# A nanobody against the helical surface of FlgN

The target is FlgN from Planctomycetota, a member of a family known as flagellar export chaperones. The sequence used here may be one domain of the protein. The binding site is a mostly helical surface where acidic side chains surround a small hydrophobic patch.

Target sequence: MPEFITELWLEKHAILTDIYELTQHQYTYVENNQIDGVLDILAQKQRLLARLQQVDSRLTRSGDQKGGSAEDTRNIASGLPEVVKACRELLEKIVQVEQECHARLEKRRDAIAAELGQLHEVSRARAAYMGGNAIPGGELDLTL

Starting nanobody (VHH): EVQLVESGGGLVQAGGSLRLSCVASGILISRSRLAWYRQPPGNERDWVATIHSSTTVYADSVKGRFTVSRDNAKNTLYLQMNSLEPEDTATYYCWDGRNKIWGQGTLVTVSS

The predicted pose of the binder on its target:
Amino acid sequence: MPEFITELWLEKHAILTDIYELTQHQYTYVENNQIDGVLDILAQKQRLLARLQQVDSRLTRSGDQKGGSAEDTRNIASGLPEVVKACRELLEKIVQVEQECHARLEKRRDAIAAELGQLHEVSRARAAYMGGNAIPGGELDLTL
Amino acid sequence: EVQLVESGGGLVQAGGSLRLSCVASGILISRSRLAWYRQPPGNERDWVATIHSSTTVYADSVKGRFTVSRDNAKNTLYLQMNSLEPEDTATYYCWDGRNKIWGQGTLVTVSS
């Protein structure tokens, strides 16, 4: 029978690994402006985050039942400290990539808004130059 | 139905090497979190190593001596054990954490 707390930490590590791999794919979709791909990734990550929350709840309960003594901390020698460290490092990497994804999406949104504002100004100027009447197609020609 | 079958155990001299196999059915090794555990005589099962995706994690007592690998075509998990010591004597088990399934185990005896 596997040690309960060791299995929970290994499960957490596996979930974080899957989230990290999805987050790297998310970054690629953001770079390529493939919004449908980003939304699909986010849906998958939501399911993994729910599983992670369940594992974290169980870890908290197991720590309360087992923990409270320095002997328990010193007896975690069979690779468990390495798994805990790996989980922390994965979480840091996930957050870093997430922050970059958010920054690039904001930058893209701002660039689109600026382009639409420029298109609107050119359309107004063209209409004023040509006597105020909108001409289908003509205004589009000005924006490119 | 999920099944795990270990093999490759036996008697080996200290300093020697041995490779264990765990053949899986009912699951795909490539998509599973699998682990090796061992149970020394008269003791509880101890975690040895875990593989998930392309990531492996090892217990400190075996790190640098043991290596986990997969052959996806044969749906088989391997444990390569090098520089064996008498303390490595145990029954070695393959474990599927998702389905909570153990293999039957394979005995490894390391003589001095």

Nothing here is assayed: all structures and effects on binding are computed predictions. Numbering runs sequentially along each chain and follows no antibody scheme.

In the starting model, binder Trp47, Thr50 and Val57 cover the patch around target Leu10 and Val83. Binder Arg33, His52 and Ser53 meet target Glu7, Asp18 and Glu21, respectively. Each variant is built from the incumbent, the best design so far, and compared with it. All mutations are in the binder and carry forward only when a variant becomes the incumbent.

## CDR2 and its neighbours along the first helix

Predicted consequence of p.Thr50Asp with p.Ala59Tyr: greatly weakened binding. In the incumbent, Thr50 rests on target Leu10 and Ala59 on target Ser78, while the variant has no reliable pose. Burying a carboxylate against leucine is probably costly, though the bulky tyrosine may also contribute.

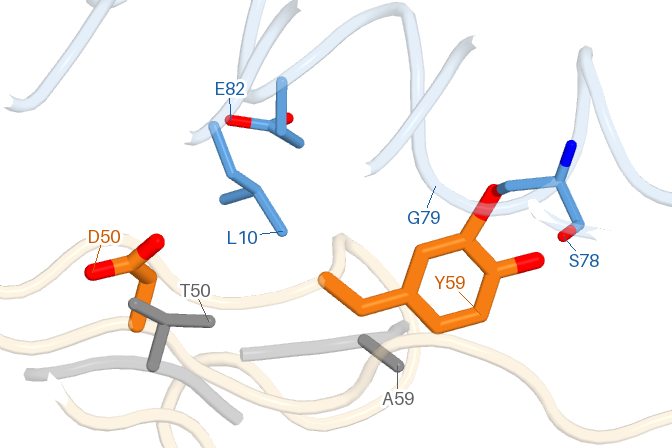
Binder p.Thr50Asp and p.Ala59Tyr near target Leu10, Ser78, Gly79 and Glu82, with old side chains gray, new ones orange and target residues blue. Here and below, any dashes link polar atoms that lie close in one sampled model; the description keeps to bonds found in a majority of the models.

The p.Arg33Asn and p.Tyr58Asn changes seem to hurt predicted binding. In CDR1, Arg33 forms a salt bridge with target Glu7 and lies against Leu10 and Glu11, whereas Asn33 reaches only target Ala14. Binder Tyr37, Trp95 and Trp102 also lose contacts at the target's N-terminus. Position 58 only grazes the target before and after.

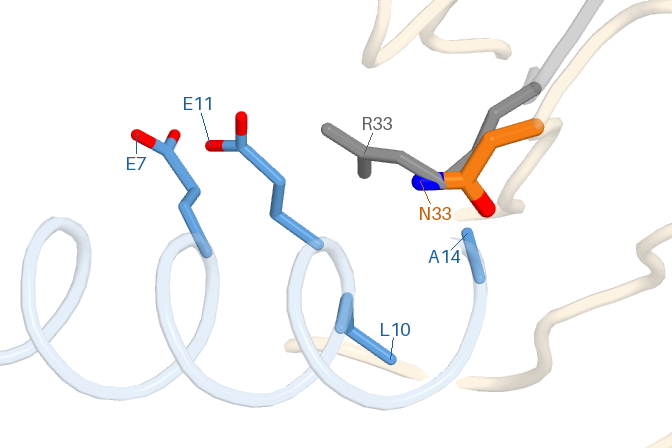
Binder p.Arg33Asn beside target Glu7, Leu10, Glu11 and Ala14.

The variant with p.Ser54Gly and p.Thr55Ser shows sharply reduced binding in the model. Ser54 originally brushes target Glu21 and Thr55 leans on target His13, but the variant cannot be placed with confidence. Glycine may loosen the CDR2 turn, a cost that needs no direct contact.

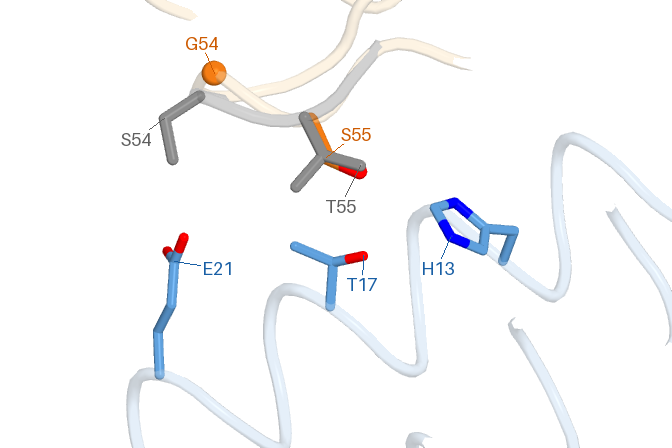
Binder p.Ser54Gly and p.Thr55Ser, laid onto the incumbent's pose, with target His13, Thr17 and Glu21.

Carrying p.Ala59Gly and p.Lys100Phe, the binder is predicted to be severely impaired relative to the incumbent. No dependable pose emerges. The mutations remove Ala59's methyl group near target Ser78 and a CDR3 positive charge that just reaches target Glu7, and either loss could matter.

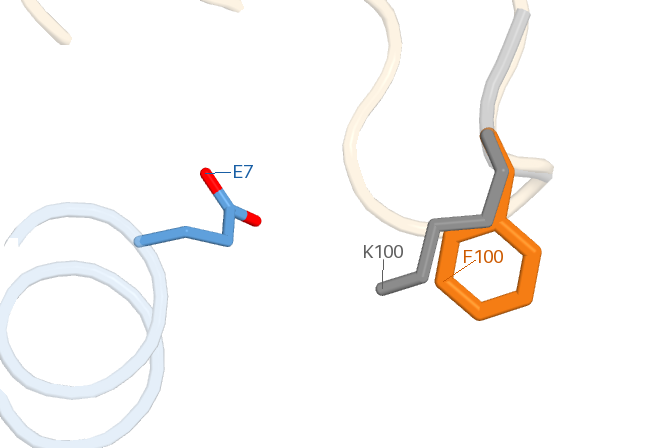
Binder p.Lys100Phe, laid onto the incumbent's pose, near target Glu7.

Computed consequence of p.Thr50Ile with p.Thr55Ile: much weaker binding. The threonines sit against target Leu10 and His13, respectively, and the isoleucines' placement is uncertain. Isoleucine keeps the branched shape but adds bulk and lacks the hydroxyl, so extra hydrophobicity alone appears insufficient.

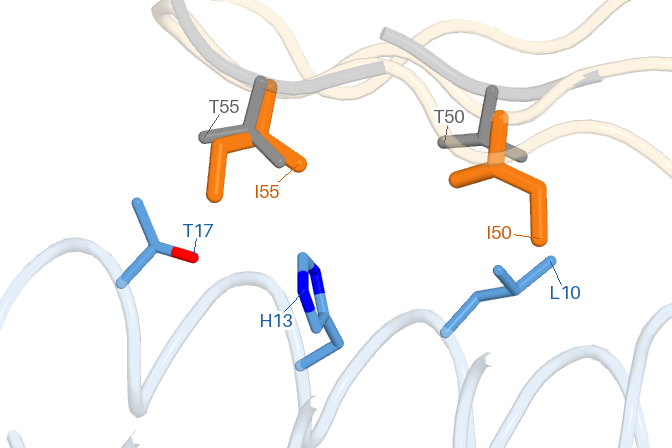
Binder p.Thr50Ile and p.Thr55Ile, laid onto the incumbent's pose, with target Leu10, His13 and Thr17.

The p.Thr50Tyr and p.Ser53Lys changes seem to hurt modelled binding badly. They replace the residues touching target Leu10 and hydrogen-bonding to target Glu21, and leave no trustworthy pose. Lysine should suit its acidic surroundings, which makes crowding by Tyr50 the likelier cause.

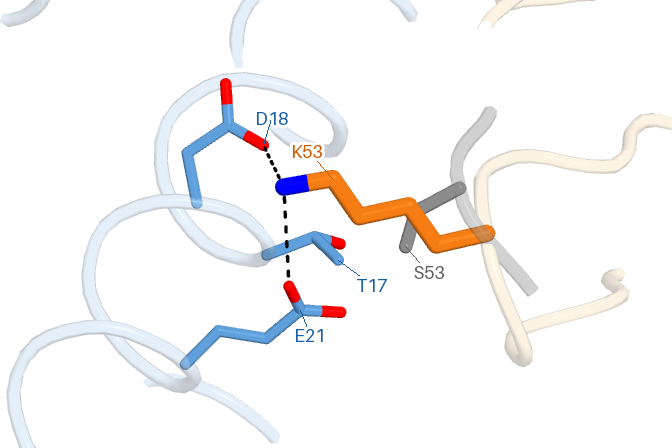
Binder p.Ser53Lys near target Thr17, Asp18 and Glu21.

The variant with p.His52Phe and p.Thr55Leu shows reduced predicted binding. His52 nestles against target Ala14, Thr17 and Asp18, hydrogen-bonding to Asp18 and the Ala14 backbone. Phenylalanine's ring cannot make those bonds. However, the new pose is uncertain, and replacing Thr55 beside target His13 may share the blame.

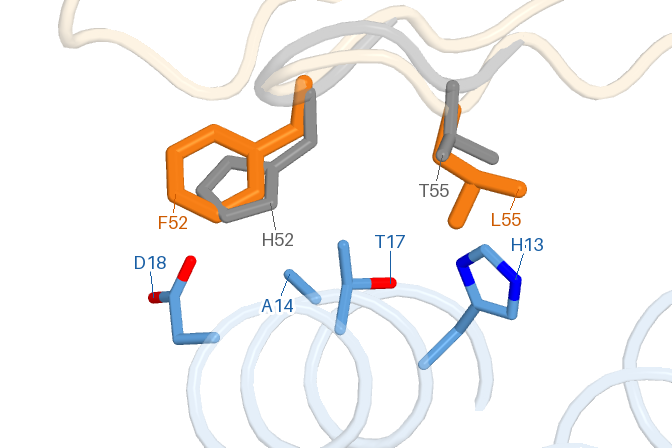
Binder p.His52Phe and p.Thr55Leu, laid onto the incumbent's pose, with target His13, Ala14, Thr17 and Asp18.

## CDR1 position 33 and the adjoining CDR2 loop

Carrying p.Arg33Asn and p.Ser54Gly, the binder is greatly impaired in computed binding. It gives up the arginine that pairs with target Glu7 and finds no convincing pose. The earlier Asn33 variant retains a pose while neither Gly54 variant does, which casts suspicion on the glycine.

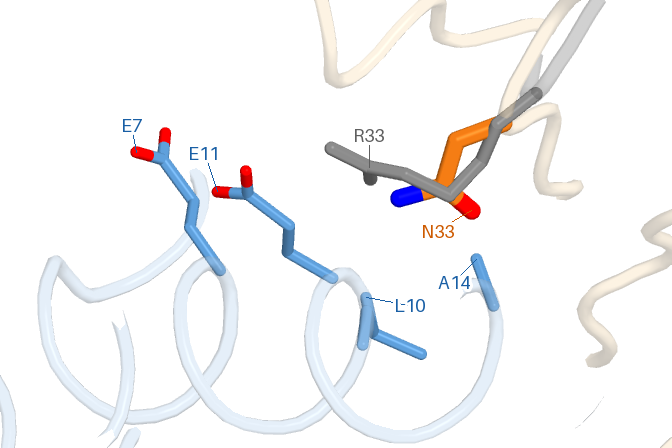
Binder p.Arg33Asn with target Glu7, Leu10, Glu11 and Ala14.

Expected consequence of p.Arg33Gly with p.His52Ala: greatly weakened binding. The side chains that engage target Glu7 and Asp18 are stripped away together, and no orientation is well supported. Probably too little remains to grip this stretch of helix.

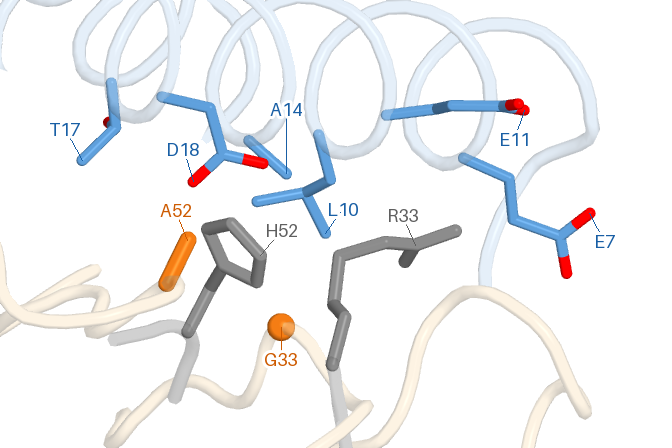
Binder p.Arg33Gly and p.His52Ala with target Glu7, Leu10, Ala14 and Asp18.

The p.Arg33Ser and p.Thr55Gln changes seem to do almost nothing to predicted binding. Ser33 loses the salt bridge and only skims target Ala14, and contacts with target Met1 and Pro2 are lost elsewhere. The longer Gln55 keeps target His13 and adds Thr17, which may compensate. The incumbent stays.

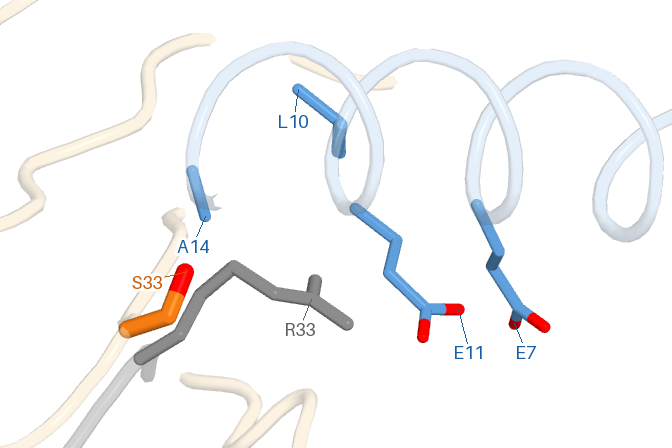
Binder p.Arg33Ser with target Glu7, Leu10, Glu11 and Ala14.

The variant with p.Arg33Asn and p.Tyr58His shows essentially unchanged binding in the model. Asn33 again settles on target Ala14, binder Tyr37 shifts from target Pro2 to Leu10, and His58 brushes target Glu82. The salt bridge to target Glu7 thus appears dispensable. Alongside Asn33, histidine fares better at 58 than asparagine, though their own contacts do not show why. The starting design remains the incumbent.

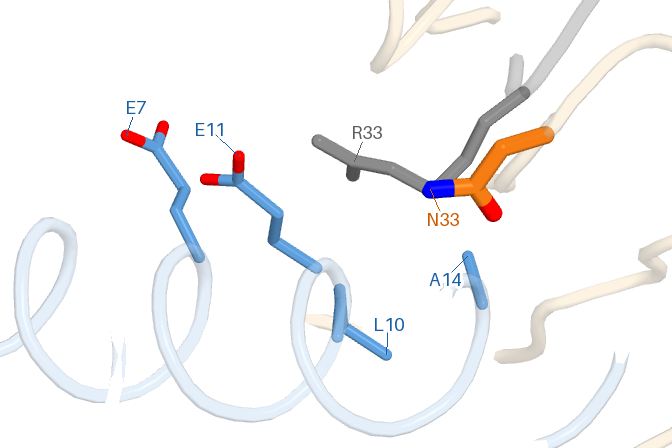
Binder p.Arg33Asn facing target Glu7, Leu10, Glu11 and Ala14.

Carrying p.Arg33Trp and p.Ser53Lys, the binder is improved in predicted binding and becomes the incumbent. Trp33 forgoes the salt bridge and spreads over target Leu10, Glu11 and Ala14, a sensible seat for a broad ring. Lys53 replaces serine's hydrogen bond with salt bridges to target Asp18 and Glu21, which lie about one helical turn apart.

Binder Thr55 also gains a hydrogen bond to target Thr17, while some packing on target Met1 and Pro2 disappears. Both mutations make chemical sense, and neither can be credited alone.

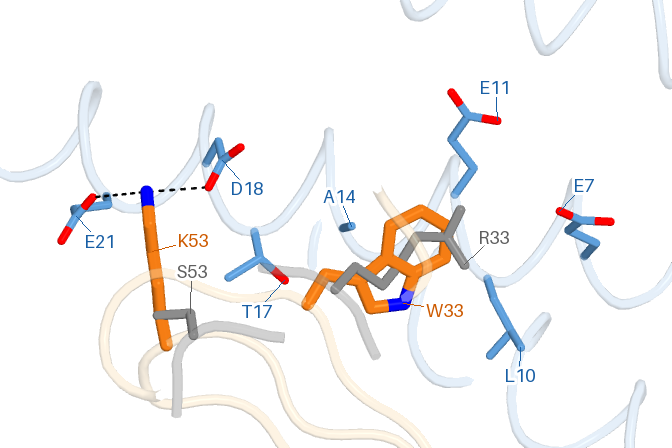
Binder p.Arg33Trp and p.Ser53Lys with target Leu10, Glu11, Ala14, Asp18 and Glu21.

## The CDR2 turn and nearby strands

Modelled consequence of p.Thr55Ser with p.Tyr58Gln: strengthened binding. Ser55 stays against target Thr17 but moves its hydrogen bond from that residue to target His13. Gln58, like the tyrosine, hardly reaches target Glu82. These small shifts do not clearly explain the gain, but both mutations join the incumbent. Serine's acceptance here adds to the suspicion of Gly54, its earlier partner.

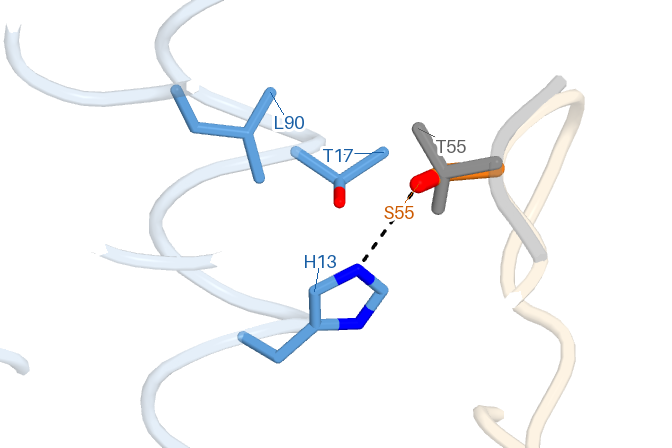
Binder p.Thr55Ser with target His13, Thr17 and Leu90.

The p.Lys53Asp and p.Ser55Gly changes seem to hurt computed binding severely. Aspartate puts a negative charge where lysine pairs with target Asp18 and Glu21, and glycine removes the hydroxyl that bonds to target His13. Repulsion and a looser loop are plausible causes, though there is no reliable pose to inspect.

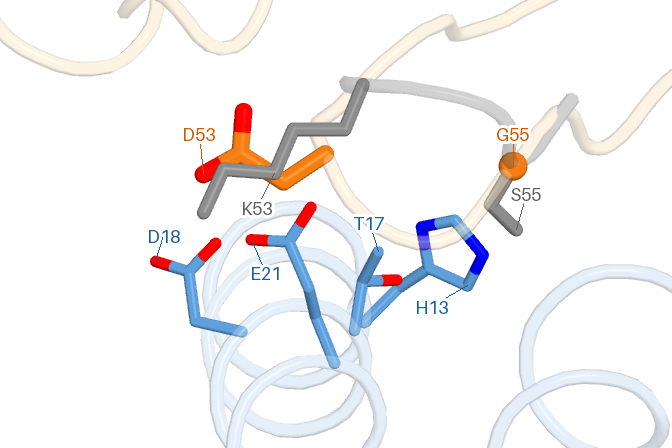
Binder p.Lys53Asp and p.Ser55Gly, laid onto the incumbent's pose, with target His13, Thr17, Asp18 and Glu21.

The variant with p.Thr50Arg and p.Ser55Arg shows greatly reduced predicted binding. Long cations replace the small residues against target Leu10 and Thr17, and the binder's placement becomes uncertain. Even on an acidic target, a charge probably fits poorly against leucine. Asp, Ile, Tyr and Arg at position 50 all accompany large losses, although always with a second mutation.

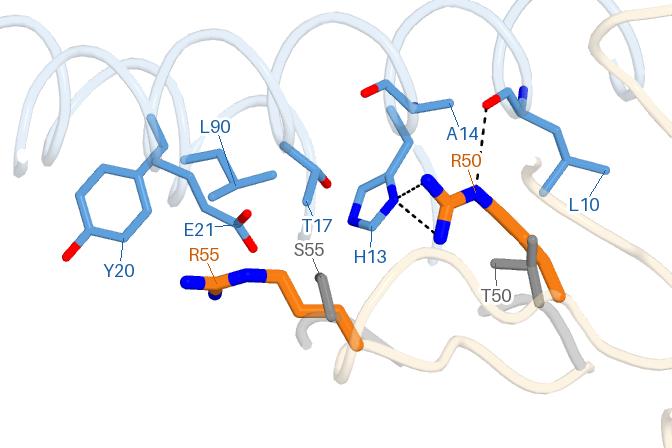
Binder p.Thr50Arg and p.Ser55Arg with target Leu10, His13, Thr17 and Glu21.

Carrying p.Ser55Tyr and p.Ala59Arg, the binder is improved in modelled binding and becomes the incumbent. Tyr55 gives up the hydrogen bond to target His13 and lies along Thr17, Tyr20 and Glu21, covering more of that helix. Where Ala59 only grazes target Glu82, Arg59 forms a salt bridge with it and hydrogen-bonds to the backbone of target Gly79.

Elsewhere, binder Lys63 loses its salt bridge to target Glu82, binder Arg45 gains one with target Glu3, and binder Tyr37 meets target Thr6. The benefit could come from either mutation or both.

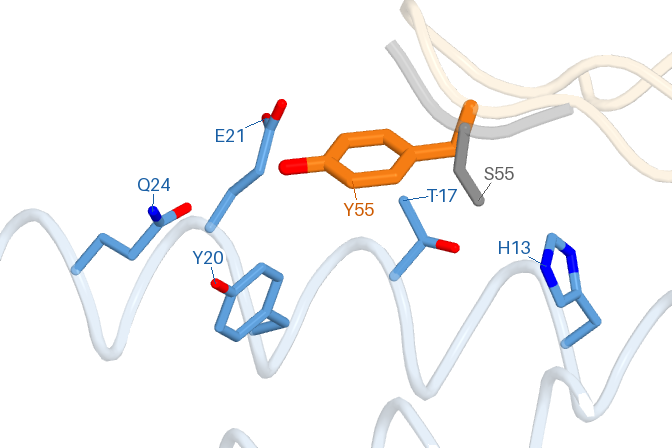
Binder p.Ser55Tyr with target His13, Thr17, Tyr20, Glu21 and Gln24.

Predicted consequence of p.Ala35Leu with p.Ser54Asn: weakened binding. Leu35 presses on target Leu10, which alanine scarcely reaches, while position 54 has no lasting contact either way. Binder Arg98 gains a salt bridge to target Asp18 but approaches the like-charged target Arg51. Binder Tyr37 and Trp47 lose target Thr6, and binder Arg45 loses target Glu3. The leucine may wedge the framework away, though an effect of Asn54 on the turn is also possible. Neither mutation is kept.

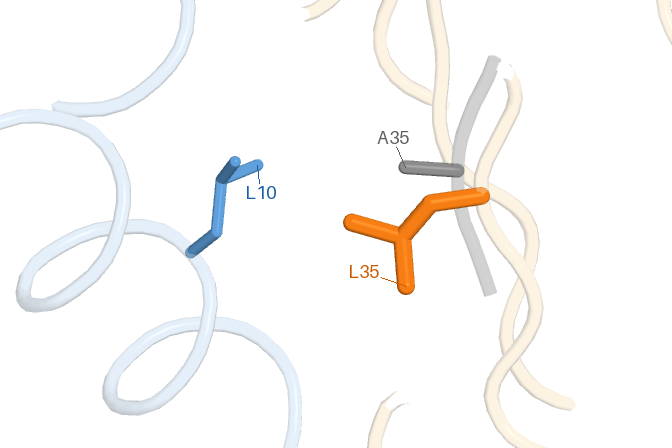
Binder p.Ala35Leu beside target Leu10.

## The interface as a whole

The best design carries p.Arg33Trp, p.Ser53Lys, p.Thr55Tyr, p.Tyr58Gln and p.Ala59Arg relative to the start. It is predicted to bind far better than the starting nanobody, with a confidently modelled interface.

Final sequence: EVQLVESGGGLVQAGGSLRLSCVASGILISRSWLAWYRQPPGNERDWVATIHKSYTVQRDSVKGRFTVSRDNAKNTLYLQMNSLEPEDTATYYCWDGRNKIWGQGTLVTVSS

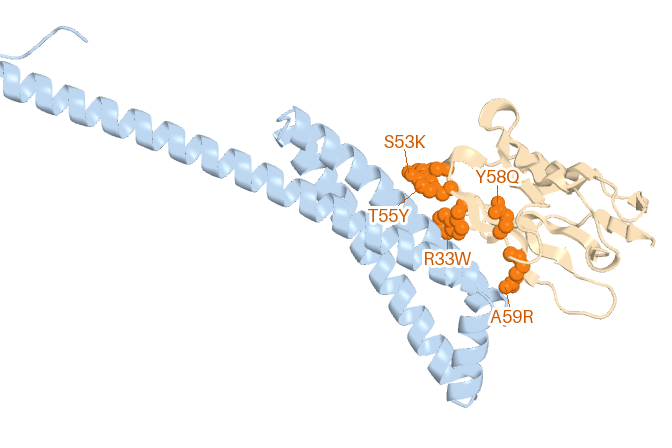
The final complex, with the target pale blue, the binder pale orange and side chains that differ from the start as orange spheres.

The predictions favor a closely fitted hydrophobic centre. Binder Trp33, Tyr37, Trp47, Thr50 and Trp95 gather around target Leu10, while binder Trp47 and Val57 cover target Val83. Farther along the first helix, the preferred design has a hydrogen-bonding histidine at 52 for target Asp18 and an aromatic ring at 55 for target Thr17 and Tyr20. Binder Gln58 comes along without a clear contact role.

Around that centre, the predictions favor long, positive side chains with specific acidic partners: binder Lys53 for target Asp18 and Glu21, binder Arg59 for target Glu82, and binder Arg45 for target Glu3.

Because the mutations come in pairs, the cautions are inferences. The predictions argue against bulk or charge at binder position 50, loss of hydrogen bonding at 52, an acid at 53, glycine in the CDR2 turn and added bulk at 35, and they favor leaving Ser54 alone.